A binder for this site on PapB, a pilus operon regulatory protein from Enterobacteriaceae, has a mixed chemical problem to solve. The surface combines oily helical side chains, charged groups and loops with exposed backbone. Covering the oily parts is favorable, but any polar group that loses its water in the process needs a new partner.

Target sequence: MKSSVGQEMSFLLNIRENVLLPGSMSEMHFFLLIGISSIHSDRVILAMKDYLVGGHSRKEVCEKYQMNNGYFSTTLGRLIRLNALAARLAPYYTDESSAFTE

Starting binder sequence: SEEENMTEEEILKEMGRRLKKLRKKMKKGGLDSPKALAEATRVLEILMLIGYDLTGSLDEASKVVEKKAKHFVKVWKLLKKDRKENGEEEEQ

This is the structural model for those sequences.
């Protein structure tokens, strides 16, 4: 019980830290996240880059890329969820040696 | 089939060979940052392992990984074009 509470708090803090604020993501992190995603539209990809990497506001991005607010929110939610799932697996792949040497 | 007759070591060697070939294709296709190429390749390595574990088929896993390799190249080229149009340039 006590160890499971401590692990749940660590997990929740990781999710909270993955609340993707404008300008909070490095370009390499963004590249890898989009690369594994199913987001294929150039317009949507650039919109998410301007928001997550460039730090532009949601309003600026939606106006520039002609995205309605609901579509922006849905797309961002997909990236938040994907990022959180990747973060849950990351401790099991922290050794940067080749996976093929295991 | 040939996969059914392979040892675990032989399967891992063949995975490495296919990933090395994909890495070269990505670089030739425009993924020309050494850091980005290395990071994308590492992700594809993990996906290949997972895909093989899920399907029992190196060929099926390779199909998925190859599609993602093409996606990484497309995204990299898009981001590179966007930096050039905005007068930004970053080398890694």

The binder is a 92-residue miniprotein with three helices. Helix 1 lies near the target's C-terminal tail, helix 2 reaches from the target's M28 to its Y93 and tail, and helix 3 faces the target between E27 and K49. All structures and binding outcomes here come from a predictive model, not from experiment. Each candidate makes one substitution in the incumbent, the best design so far, and is judged against it.

## Candidate 1: L49P

L49P, in helix 2, comes out far behind in the prediction. The leucine rests against the target's F100, whereas proline finds no lasting partner. The binder's M15 and L19 also lose F100, and its E45 loses a hydrogen bond to the target's S98. Proline lacks the backbone NH that a helix needs, so it probably distorts the surface that holds the tail.

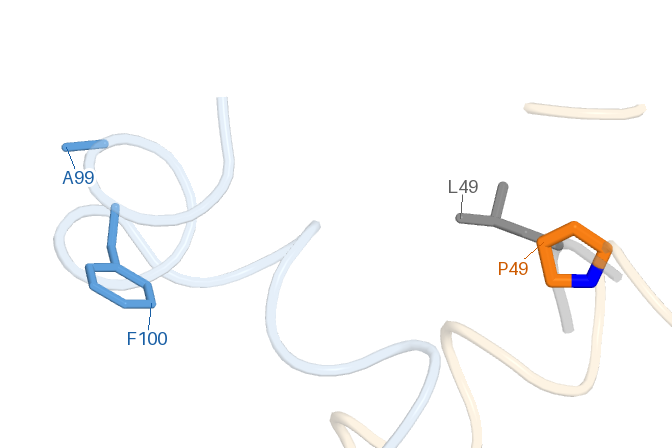
L49P near the target's A99 and F100, with the old side chain in gray, the new one in orange and target residues in blue. Dashes in these pictures mark polar contacts in a single prediction; the text counts only contacts that most of the models share.

## Candidate 2: A40G

With A40G in helix 2, the design is less likely to bind, by the model. Alanine's methyl group meets the target's F31, while glycine only grazes the target's L32. The binder's E45 also loses its hydrogen bond to the backbone of the target's F100. Both the missing methyl and glycine's tendency to loosen a helix may contribute.

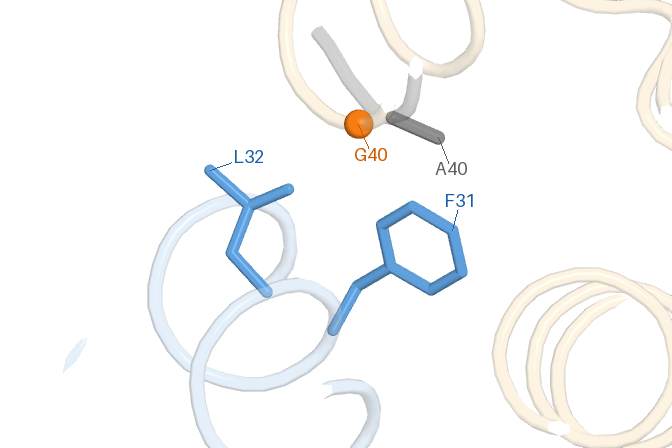
A40G beside the target's F31 and L32.

## Candidate 3: K74I

The helix 3 substitution K74I is inferior by the score. Lysine forms a salt bridge with the target's D42 and a hydrogen bond to the backbone of its H40. Isoleucine can supply neither and finds no oily contact in exchange, which likely explains the result. Farther away, the binder's M15 and L19 release the target's F100, and its E45 loses the bond to the target's S98.

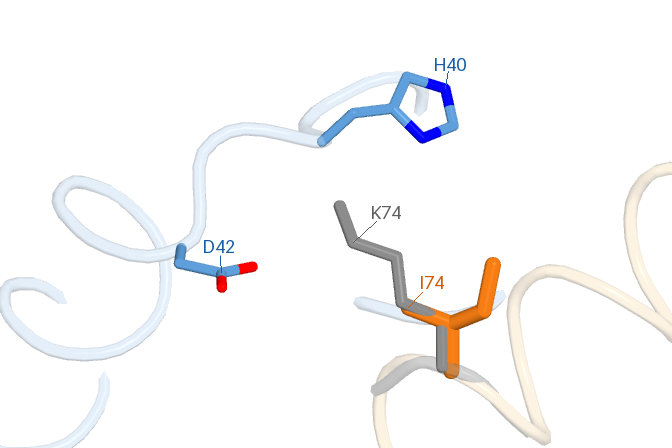
K74I with the target's H40 and D42.

## Candidate 4: M15V

M15V, in helix 1, falls behind in the prediction, so the starting design remains the incumbent. Long, flexible methionine reaches the target's F100, but short, branched valine makes no stable contact. The binder's L19 loses F100 too, and its E45 loses hydrogen bonds to the target's S98 and F100 backbone. Reach seems to matter at this position.

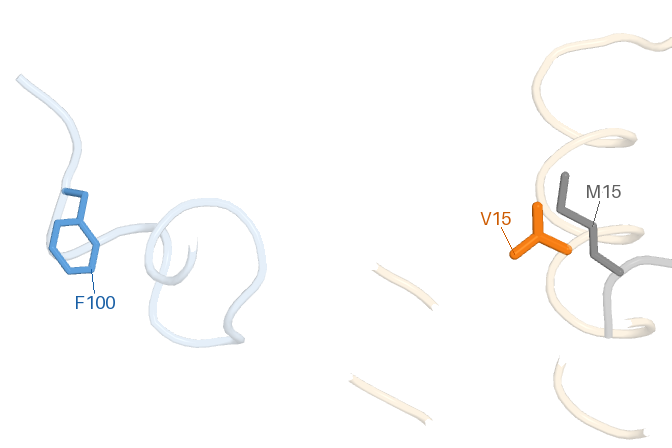
M15V next to the target's F100.

## Candidate 5: L12K

L12K, also in helix 1, comes out ahead in the prediction and becomes the incumbent. Leucine touches the target's F100, while lysine has no persistent partner in this structure. The binder's E45 again loses its bonds to the target's S98 and F100 backbone. These losses do not explain the gain. One possibility is that the position is partly exposed to water and suits a charged side chain.

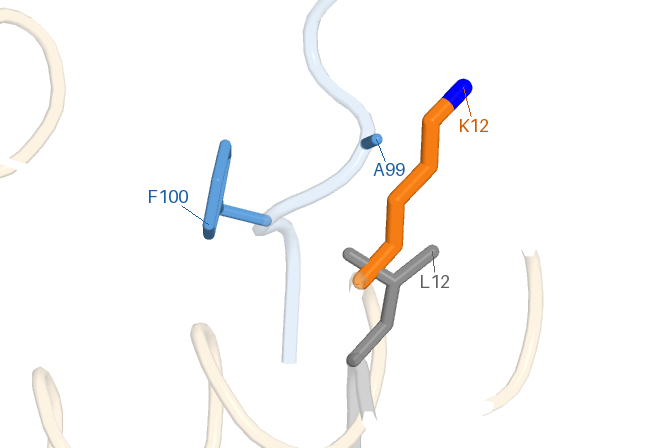
L12K near the target's A99 and F100.

## Candidate 6: I46F

Adding I46F in helix 2 makes the design less likely to bind, by the model. Isoleucine sits against the target's Y93, and phenylalanine meets the target's L89 instead. Both side chains are hydrophobic, so shape is the likelier cause: the larger ring may not fit where isoleucine does.

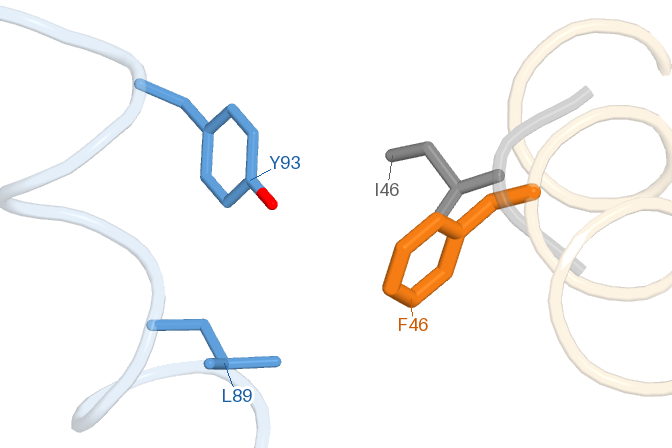
I46F with the target's L89 and Y93.

## Candidate 7: K35R

K35R, early in helix 2, finishes about level in the prediction and is not kept. Lysine and arginine both lie against the target's M28. Each has a hydrocarbon stem ending in a positive charge, and the stem is plausibly all that this methionine contact requires.

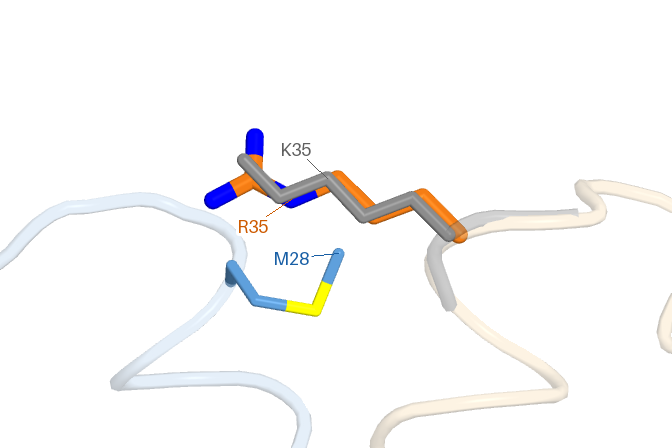
K35R beside the target's M28.

## Candidate 8: F72L

By the score, F72L in helix 3 is comparable to the incumbent, which stays. Phenylalanine covers the target's F31, L32, G35 and I36, and leucine retains all but I36. Elsewhere, the binder's D53 gains a hydrogen bond to the target's Y93, while its A36 loses the target's F31. A smaller hydrophobic residue appears sufficient here, although gains and losses may simply offset each other.

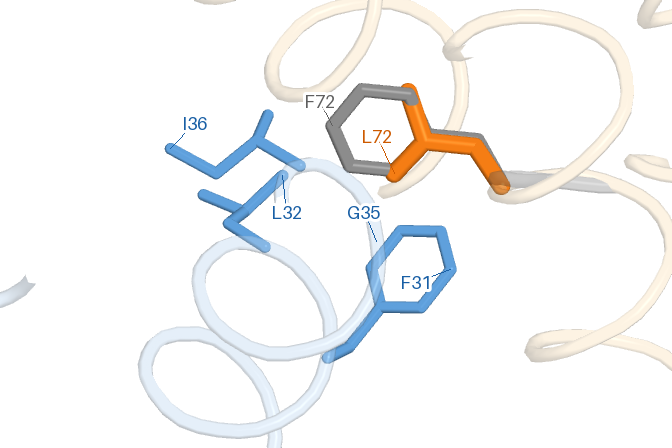
F72L among the target's F31, L32, G35 and I36.

## Candidate 9: L78I

L78I leaves the design about as likely to bind, by the model, and is set aside. From helix 3, either isomer contacts the target's D42, I45 and L46. The binder's H71 adds a hydrogen bond to the backbone of the target's S37, with no evident benefit. This patch seems to accept the same oily bulk with either branching pattern.

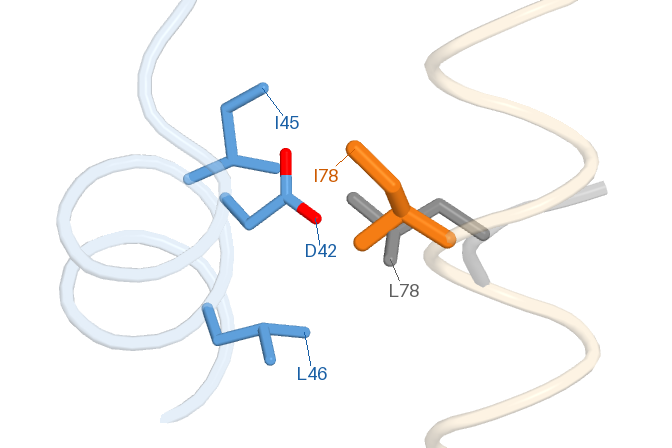
L78I facing the target's D42, I45 and L46.

## Candidate 10: Q92E

Q92E, at the binder's C terminus, roughly ties in the prediction and is not carried forward. Neither glutamine nor glutamate holds a contact with the target, though the binder's A36 slips away from the target's F31. An extra charge on a loose end, away from the interface, would be expected to matter little.

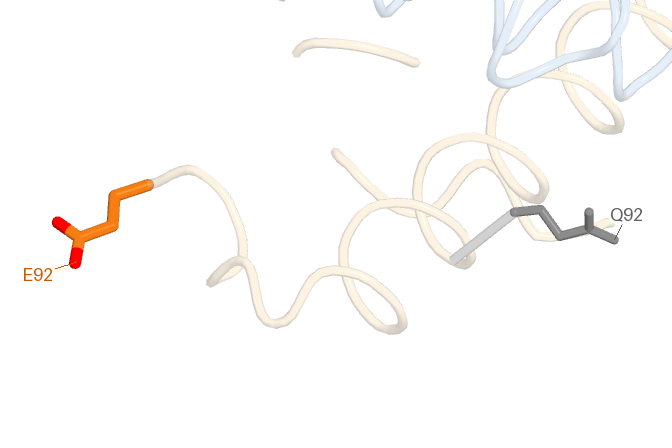
Q92E, with the old binder laid onto the new pose and no target residue close enough to draw.

## Candidate 11: E8P

E8P is superior by the score and joins L12K in the incumbent. Neither residue engages the target, and the binder's A36 loses contact with the target's F31, so the interface offers no explanation. Position 8 lies near the start of helix 1. In a helix's first turn the backbone NH is not needed for helical hydrogen bonding, and proline's rigidity may steady the fold.

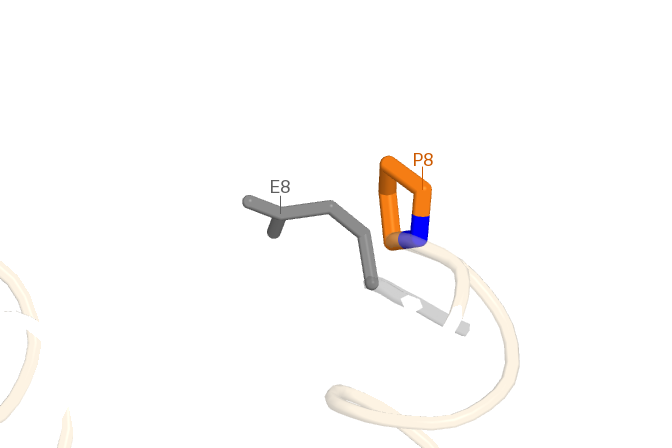
E8P, with no target residue near enough to be shown.

## Candidate 12: L49K

With L49K the design is more likely to bind, by the model, and this substitution is also kept. In the incumbent it replaces, the binder's L49 contacts the target's Y93, rather than F100 as at the start. Lysine reaches both. Its long stem can lie along aromatic rings, and its charge may interact favorably with their faces. Unlike proline at this position, it also suits the body of a helix.

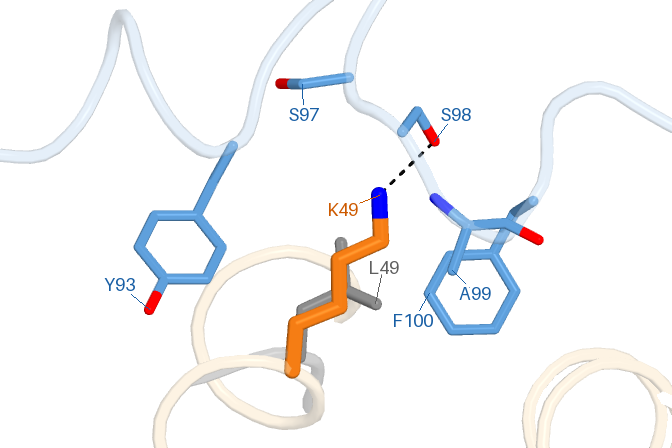
L49K with the target's Y93 and residues S97 to F100.

## Candidate 13: L31Y

L31Y, in the loop before helix 2, is far inferior by the score. Leucine and tyrosine both touch the target's F31. The binder's K12, which by now reaches the target's A99, loses that contact, but this hardly accounts for so large a drop. Tyrosine's bulk or its hydroxyl may be difficult to accommodate in the loop.

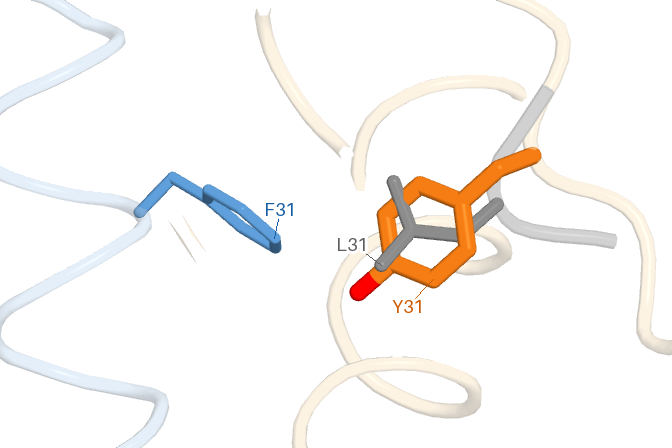
The binder's L31Y beside the target's F31.

## Candidate 14: W76Y

The prediction puts W76Y, in helix 3, roughly even with the incumbent, so tryptophan stays. Either ring rests against the target's F31, although with tyrosine the binder's L31 no longer does. A smaller aromatic side chain apparently serves about as well at this position.

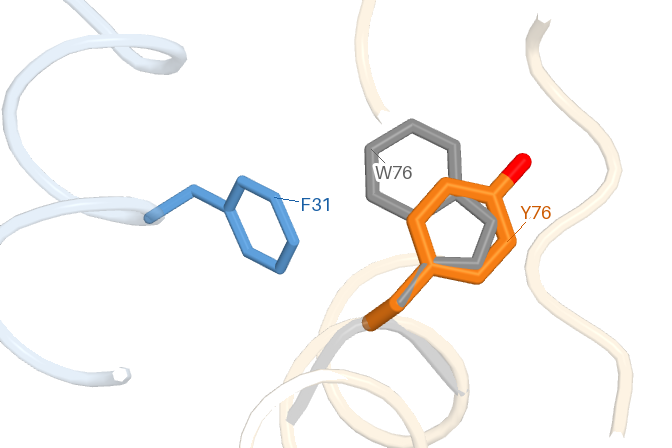
W76Y next to the target's F31.

## Candidate 15: K68L

K68L, in helix 3, comes out behind in the prediction. Lysine leans on the target's I36 and hydrogen bonds to the backbone of I36 and S37. Leucine keeps only the nonpolar contact, and the binder's L19 also loses the target's F100. The comparison suggests that lysine's amino group matters, probably by satisfying carbonyls left exposed where a target helix ends.

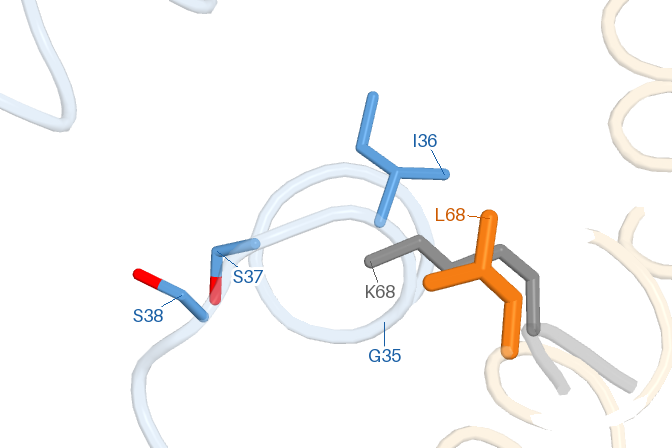
K68L alongside the target's G35, I36, S37 and S38.

## Candidate 16: I50V

I50V, in helix 2, is about as likely to bind as the incumbent, by the model, and is not adopted. Valine is a carbon smaller but retains isoleucine's contact with the target's Y93. The binder's K12, L19 and E45 lose their respective links to the target's A99, F100 and S98, apparently at little cost.

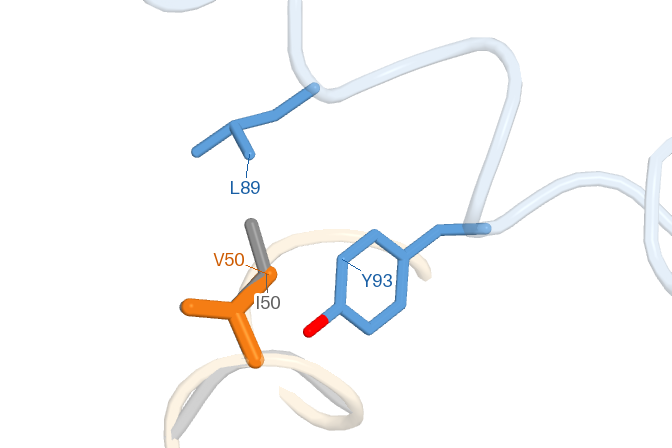
I50V near the target's L89 and Y93.

## Candidate 17: E45R

The charge reversal E45R, in helix 2, is on a par by the score, and the incumbent stands. Glutamate hydrogen bonds to the target's S98 and touches its F100, while arginine has no settled partner. The binder's K12, L19 and I46 also lose the target's A99, F100 and T94, respectively. These particular contacts seem dispensable, perhaps because the tail is mobile.

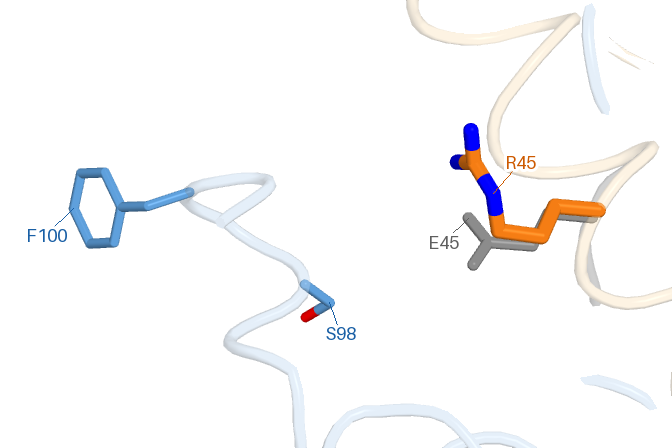
E45R with the target's S98 and F100.

## The resulting design and what the target favors

The best design overall carries E8P, L12K and L49K. It comes out far ahead of the start in the prediction, and its interface is modelled with confidence.

Final binder sequence: SEEENMTPEEIKKEMGRRLKKLRKKMKKGGLDSPKALAEATRVLEILMKIGYDLTGSLDEASKVVEKKAKHFVKVWKLLKKDRKENGEEEEQ

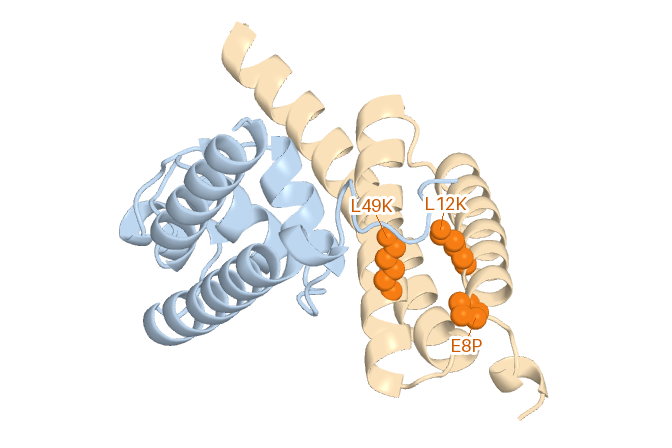
The whole final complex, with the target in pale blue, the binder in pale orange and the side chains from E8P, L12K and L49K as orange spheres.

The predictions favor a closely fitted hydrophobic surface around the target's F31, supplied by the binder's L31, A40, F72, V75, W76 and L79. Leucine is tolerated at binder position 72, tyrosine at 76 and isoleucine at nearby 78. Glycine at 40 is disfavored, and tyrosine at 31 strongly so.

Beside that patch, they favor lysines at binder positions 68 and 74, which serve the target's exposed backbone and its D42, over the oily replacements tried. The binder's H71 adds backbone hydrogen bonds, and its D82 and R83 form salt bridges with the target's K49 and E27, though no candidate tests these.

Toward the target's Y93 and F100, the preference is for reach and fit: methionine at binder position 15, isoleucine rather than phenylalanine at 46, and lysine at 49. Lysine is also favored at 12 and proline at 8, for reasons the contacts do not reveal. Proline within helix 2, at position 49, is a choice the predictions strongly disfavor.